# Nanobody variants against a Corynebacterium DNA repair methyltransferase

An aspartate on a helix of the Corynebacterium methylated-DNA--protein-cysteine methyltransferase presents its negative charge to the starting nanobody, beside a loop that carries a leucine and another aspartate. All structures and outcomes described here are computed, not measured, and real binding may differ.

Target: MTPSFSGHAGAAPAVEELVALIPAGNVTTYGEVATVVGTGARYVGTVMRQSSGLPWWRVVRANGASHDADRARAHWQAEGIAFRGGRADLKRCGLDREDLRHLLAGQA

Starting nanobody: QVQLQESGGGLVQPGGSLRLSCAASGFTVSLYKMSWVRQAPGEGREWVSRILGGIDIKYYADSVKGRFTIARDNVKNTLYLLMDSLKSDDTAVYYCAREIYDAGSRDLYTYWGQGTQVTVSS

In silico complex, binder last:
């Protein structure tokens, strides 16, 4: 493993903390999470794919796709997340980096 | 057709109160992230408040925190901004906006109302 950012492995707790704050009925992208945490979008995707205890279905690709579309769809239906063609509707349900920063600040 | 119509602005004395309304048609307000934005004369637009879609989570700019309250009425499909303790610095045209996800730093808003003027002066 050749770290171009020596802190990639150290970012998992921050990714997990932020993702845990995403409210039901809302989604964001790997890129927005990565921007807020200060890590790479691919690393965020890795954390999501390896997660068993996080709401990973609330974090999607920029086109709305989940890494596990079938399981994500069941969660999306249960939470009222809008989706079409196996893709979450980011225009309706999407949280951007400013929303995520506000969620983190609201932890106080 | 998505439409947003602001109302409730007017002239008010410092320390006064106003309630702005944003009547929405063509979509369900409670399902979308919604914002209030204002523009003072000769200034750029300033974000004021935001409420998330599908949940009652609200945020405020530091300049209005503690004085303004964002709310929505799902029966009337209307967004509100309750403004208390108004100051001259709050003078602006206030806009209601339905936010759009934008992964960049470009436009955050798909739909805008026409705006309503709030003037705070003695």
């Amino acid at each position: 493993m050749t770290p171009s950012f020596s802190g990639h492995a150290g970012a998992a707790p921050a990714v997990e903390e932020l993702v845990a704050l995403i409210p039901a009925g809302n989604v964001t992208t790997y890129g927005e999470v990565a921007t807020v945490v200060g890590t790479g979008a691919r690393y965020v995707g890795t954390v999501m794919r390896q997660s068993s205890g996080l709401p990973w279905w609330r974090v999607v690709r920029a086109n709305g796709a989940s890494h596990d579309a079938d399981r994500a769809r069941a969660h999306w239906q249960a939470e009222g997340i809008a989706f079409r063609g196996g893709r979450a509707d980011l225009k309706r349900c999407g949280l951007d980096r400013e929303d995520l920063r506000h969620l983190l600040a609201g932890q106080a | 057709q998505v439409q947003l119509q602001e109302s409730g602005g007017g002239l008010v004395q410092p320390g006064g109160s106003l309630r702005l309304s944003c009547a929405a048609s063509g979509f369900t307000v409670s399902l979308y992230k919604m914002s209030w934005v204002r523009q003072a004369p000769g200034e750029g637009r300033e974000w004021v408040s935001r409420i998330l879609g599908g949940i009652d989570i609200k945020y405020y700019a530091d300049s209005v925190k503690g004085r303004f309250t964002i709310a929505r009425d799902n029966v009337k499909n209307t967004l509100y901004l309750l403004m208390d303790s108004l100051k001259s610095d709050d003078t602006a045209v206030y806009y209601c906006a339905r936010e759009i996800y934008d992964a960049g730093s470009r436009d955050l808003y798909t739909y805008w109302g026409q705006g309503t003027q709030v003037t705070v002066s003695s």

Numbering is sequential along each chain and follows no antibody scheme. Each candidate is made from, and compared with, the working design, meaning the best one so far.

## The surface around target Leu95 and Asp99

The first candidate changes binder Leu52 to Pro in CDR2, where the leucine rests against target Leu95. It scores far below the working design, and no reliable bound arrangement emerges. Proline probably gives up the hydrophobic contact and may distort the backbone.

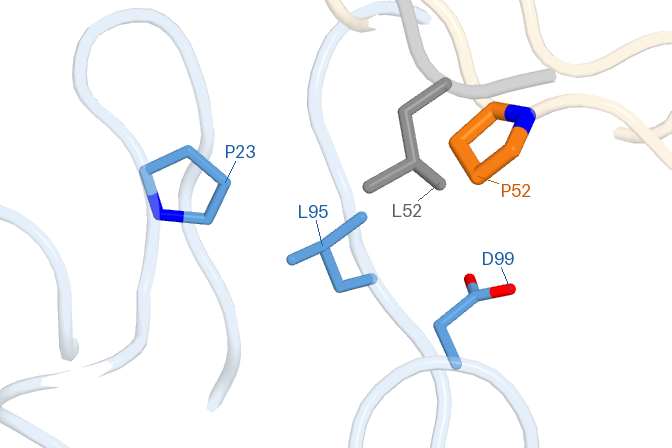
Binder Leu52 to Pro near target Pro23, Leu95 and Asp99, with the old side chain in gray, the new one in orange and target residues in blue. Each close-up shows one of several predicted models, with close polar atoms joined by dashes; the text goes by what most predictions agree on, which may be fewer bonds.

Binder Lys33 to Tyr replaces a CDR1 residue that forms a salt bridge with target Asp99. This candidate underperforms in silico by a wide margin. Its placement on the target is uncertain, plausibly because a bulky neutral ring cannot replace the charge pair.

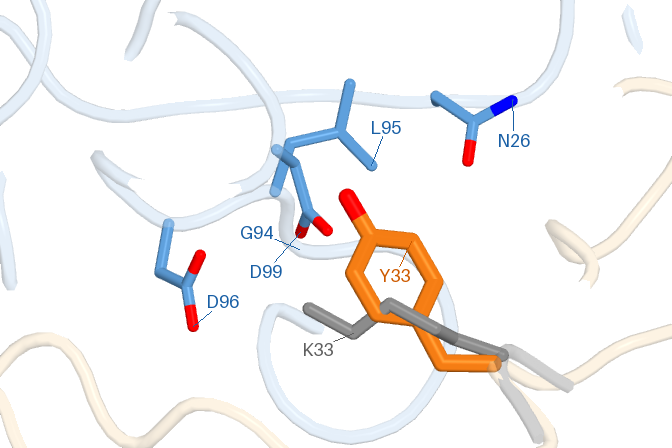
Binder Lys33 to Tyr, overlaid on the earlier design's pose, near target Gly94, Asp96 and Asp99.

Mutating binder Lys33 to His offers target Asp99 an imidazole in place of the amine. The result falls far below the working design, with no dependable docking. Histidine is shorter and mostly uncharged at neutral pH, so it probably cannot sustain the salt bridge.

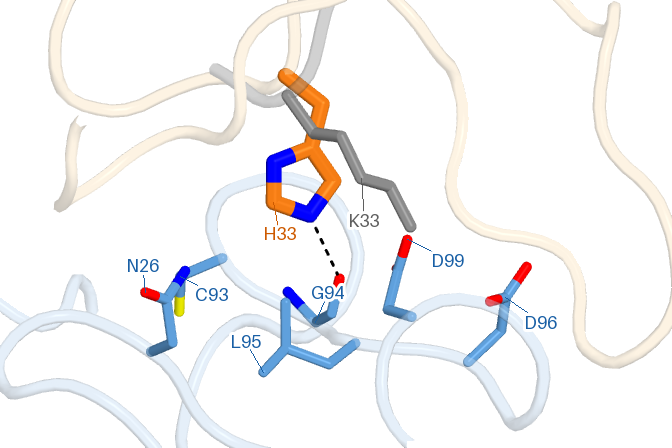
Binder Lys33 to His near target Asn26, Asp96 and Asp99.

Binder Lys33 to Pro puts a cyclic residue in place of the same partner of target Asp99. It underperforms heavily in silico. The complex is poorly defined, and backbone strain may add to the loss of charge.

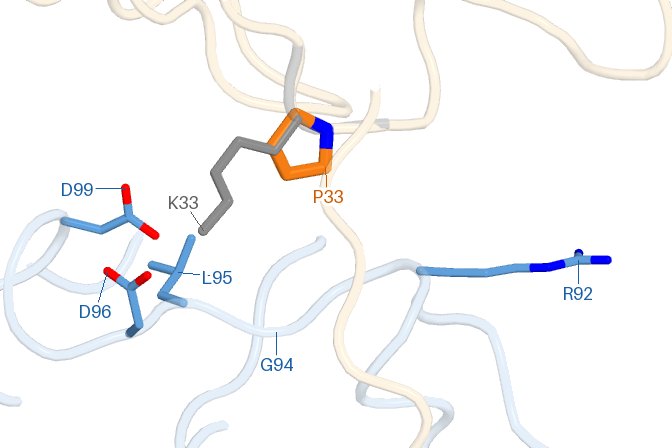
Binder Lys33 to Pro, overlaid on the earlier design's pose, near target Arg92, Asp96 and Asp99.

## The margins near target Asp96 and Pro23

In CDR3, binder Asp102 to Asn alters a residue that only grazes target Asp96. The candidate scores about level with the working design and is not kept. Asn102 has no persistent target contact, which suggests that charge matters little here.

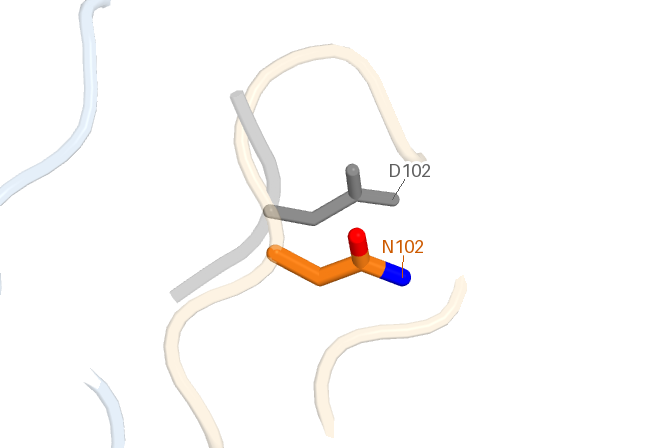
Binder Asp102 to Asn, with no target residue close enough to be drawn.

Binder Ile55 to Thr changes a CDR2 side chain lying against target Pro23. This candidate scores above the working design and replaces it. Thr55 still touches Pro23, so the contacts do not explain the gain, although a smaller, more polar residue may suit a partly exposed position.

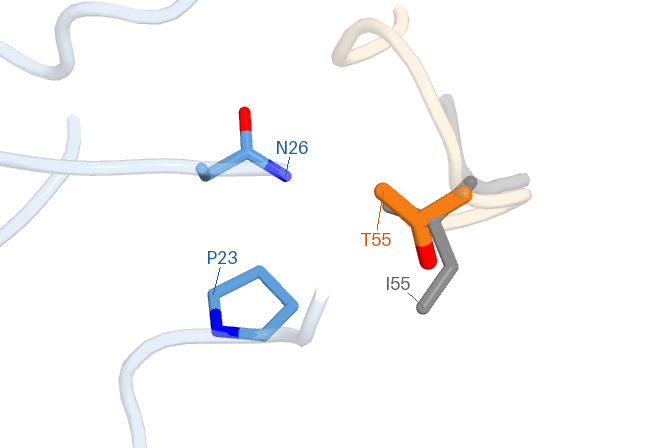
Binder Ile55 to Thr beside target Pro23 and Asn26.

## The target loop from Gly94 to Asp96

Binder Leu52 to Ser places a small hydroxyl side chain where leucine meets target Leu95. It scores far below the working design, and no trustworthy complex is predicted. Since serine and proline fare alike, loss of leucine's nonpolar bulk is the simplest shared explanation.

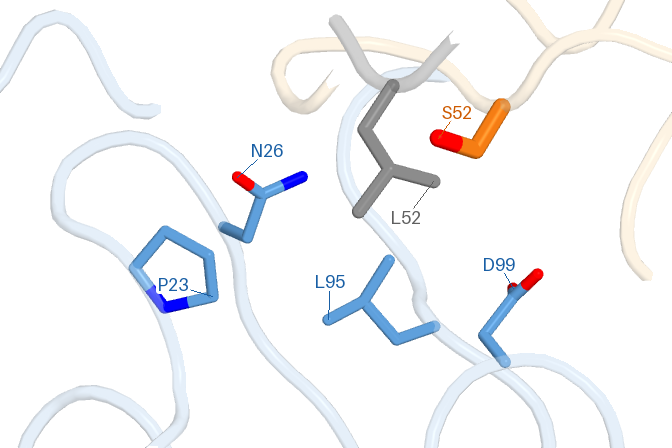
Binder Leu52 to Ser near target Pro23, Asn26, Leu95 and Asp99.

Binder Lys33 to Arg exchanges the lysine paired with target Asp99 for another cation. In silico, the candidate greatly underperforms. Arg33 nevertheless forms salt bridges with target Asp96 and Asp99, lies against Asp99 and hydrogen-bonds to the Gly94 backbone, while binder Ile57 loses its contact with target Leu103. The larger group may shift the nanobody's seating, so positive charge alone appears insufficient.

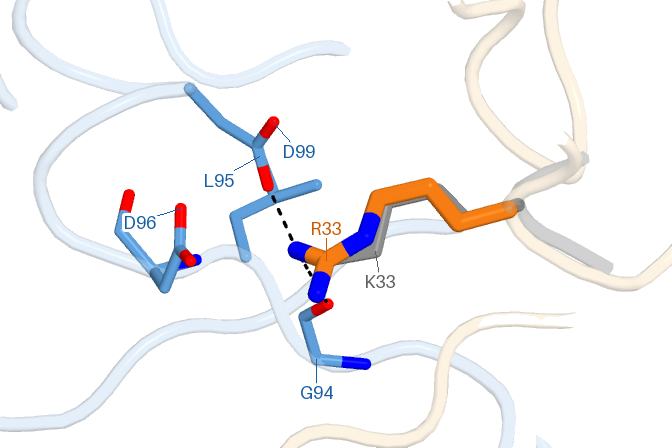
Binder Lys33 to Arg near target Gly94, Leu95, Asp96 and Asp99.

## The base of CDR3

Binder Thr110 to Asp adds a negative charge at a position with no stable target contact. The candidate scores far above the working design, and Asp110 is carried forward with Thr55. The aspartate makes no stable contact either, and binder Glu99 now sits near the like-charged target Asp96. These contacts do not account for the gain; an effect on CDR3 conformation is one possibility.

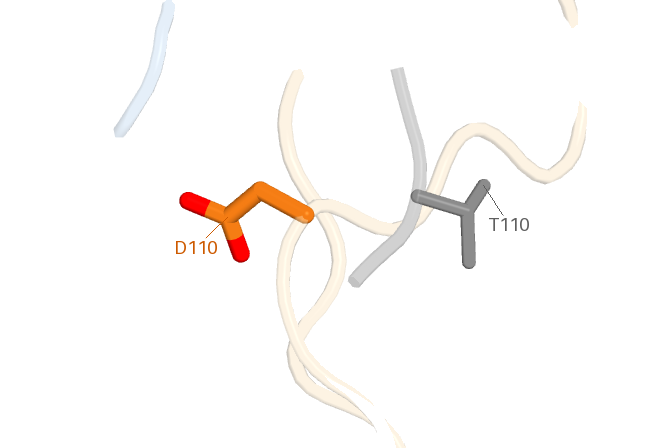
Binder Thr110 to Asp, with no target residue near enough to be shown.

## The surface around target Arg92

In CDR1, binder Leu31 to Tyr enlarges a side chain that leans on target Arg92. This candidate underperforms in silico and is set aside. Tyr31 keeps the Arg92 contact and binder Arg106 gains one with target Glu98, leaving the decline unexplained.

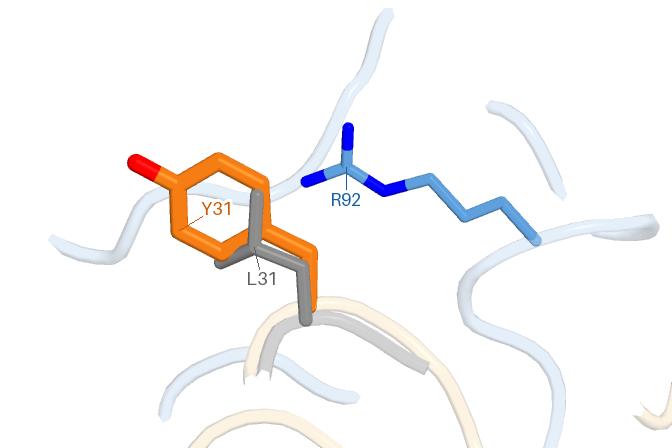
Binder Leu31 to Tyr beside target Arg92.

Binder Gly53 to Arg adds a long side chain to a CDR2 residue whose backbone hydrogen-bonds to target Asn26. It outperforms the working design in silico and is retained. Arg53 preserves that bond, adds hydrogen bonds to the backbones of target Gly25 and Gly80, and lies along target Arg92 and Cys93. These additions seem to outweigh the loss of binder Leu31's contact with target Arg92 and of binder Lys33's hydrogen bond to the target Gly94 backbone.

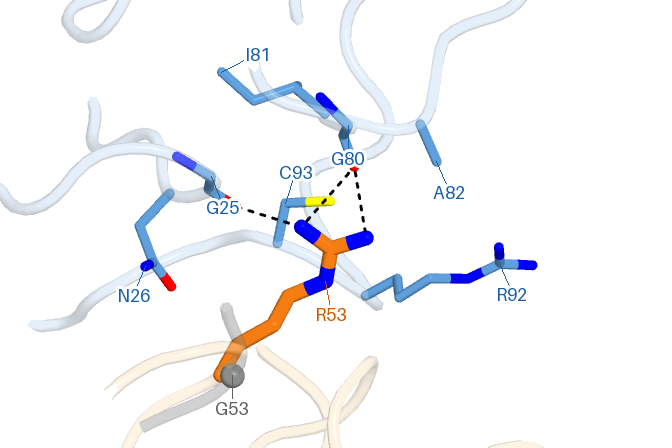
Binder Gly53 to Arg among target Gly25, Asn26, Gly80, Arg92 and Cys93.

## The target helix from Glu98 to Leu103

Binder Ile57 to Phe introduces a ring where isoleucine touches target Pro23 and Leu103. The candidate scores on a par with the working design, so Ile57 stays. Phe57 contacts target His102 and Leu103, apparently an even trade of Pro23 for His102.

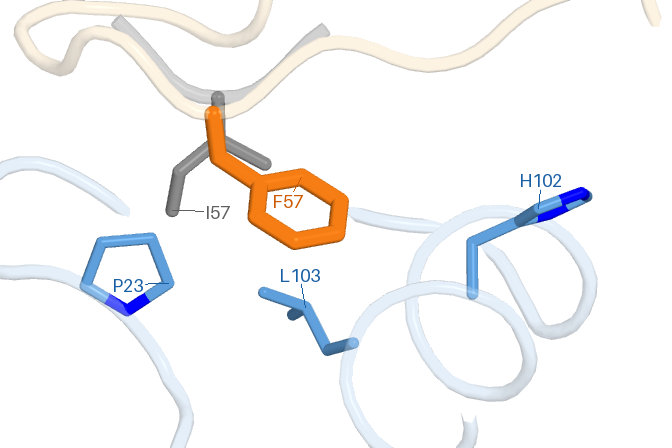
Binder Ile57 to Phe near target Pro23, His102 and Leu103.

Binder Arg50 to Asn replaces a CDR2 residue that pairs with target Glu98 in the working design, and with Asp99 in the starting one. It scores below the working design. Asn50 only brushes target Asp99, while binder Tyr59 gives up its hydrogen bond and packing with Asp99 and bonds to the target Leu103 backbone. Losing a long cation beside this acidic helix is the likely cost.

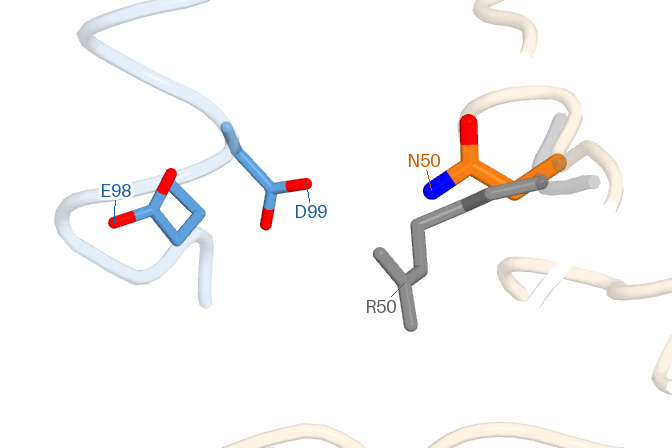
Binder Arg50 to Asn near target Glu98 and Asp99.

Binder Lys33 to Asn substitutes a short amide for the lysine that lies against target Asp99 and pairs with its charge. The candidate lands far below the working design and cannot be placed with confidence. Together with the other mutations here, this suggests that both the charge and the slender shape of lysine matter.

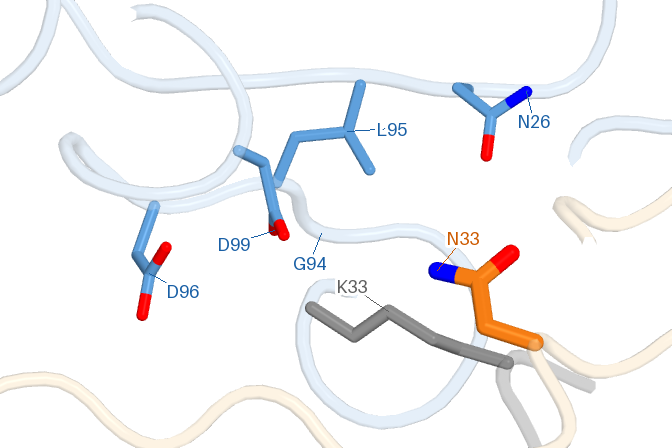
Binder Lys33 to Asn near target Gly94, Asp96 and Asp99.

## The pocket between target Glu32 and Leu95

Binder Tyr101 to Asn alters a CDR3 residue that nestles among target Glu32, Leu90, Lys91, Gly94, Leu95 and Asp96. The tyrosine also hydrogen-bonds to Glu32 and, backbone to backbone, to Lys91. The candidate underperforms sharply in silico. No convincing bound position is found, probably because asparagine is too small and polar to fill the ring's space.

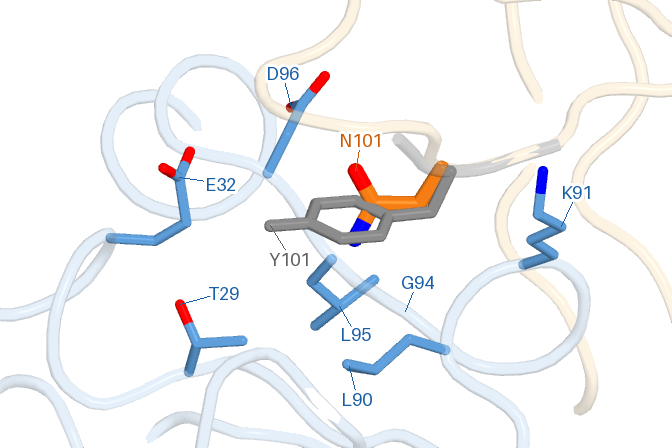
Binder Tyr101 to Asn among target Glu32, Leu90, Lys91 and Leu95.

Binder Tyr101 to Phe removes only the hydroxyl from the residue bonded to target Glu32. It scores about the same as the working design, which keeps tyrosine. Phe101 lacks the Glu32 hydrogen bond but retains the packing and the backbone bond to target Lys91, and also touches target Thr29. The ring therefore seems to matter more than the hydroxyl.

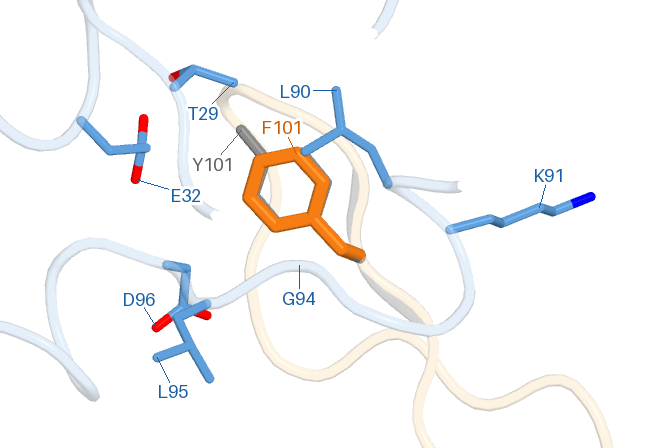
Binder Tyr101 to Phe among target Thr29, Glu32, Leu90, Lys91 and Leu95.

## The whole interface

The best design combines the binder mutations Gly53 to Arg, Ile55 to Thr and Thr110 to Asp. It scores far above the starting nanobody, and its interface is predicted with confidence.

Final nanobody: QVQLQESGGGLVQPGGSLRLSCAASGFTVSLYKMSWVRQAPGEGREWVSRILRGTDIKYYADSVKGRFTIARDNVKNTLYLLMDSLKSDDTAVYYCAREIYDAGSRDLYDYWGQGTQVTVSS

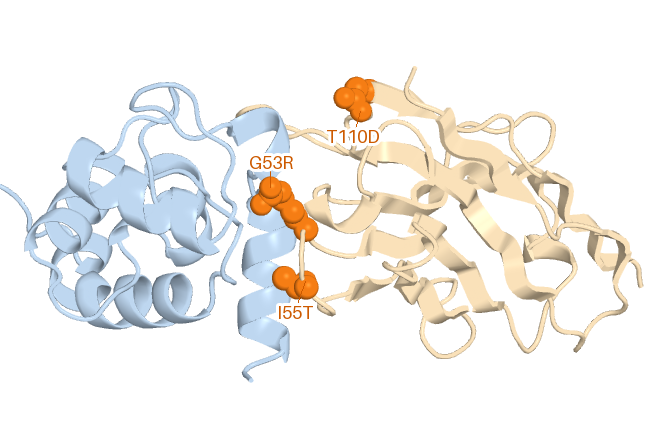
The final complex, with the target in pale blue, the binder in pale orange and the side chains that differ from the start as orange spheres.

The predictions favor a binder anchored by lysine at position 33 against target Asp99, leucine at 52 against target Leu95, and an aromatic ring at 101 between target Glu32 and Leu95. Arginine is favored at binder position 50, beside the acidic helix, and at 53, where it reaches the backbone of the target's loops. Threonine at 55 and aspartate at 110 are also preferred, for reasons the contacts leave open.

The binder has some latitude in these predictions: position 57 accepts isoleucine or phenylalanine, 101 tyrosine or phenylalanine, and 102 aspartate or asparagine. The changes to avoid are proline or serine at 52, asparagine at 50 or 101, tyrosine at 31, and every tested replacement of Lys33, including arginine despite its added contacts.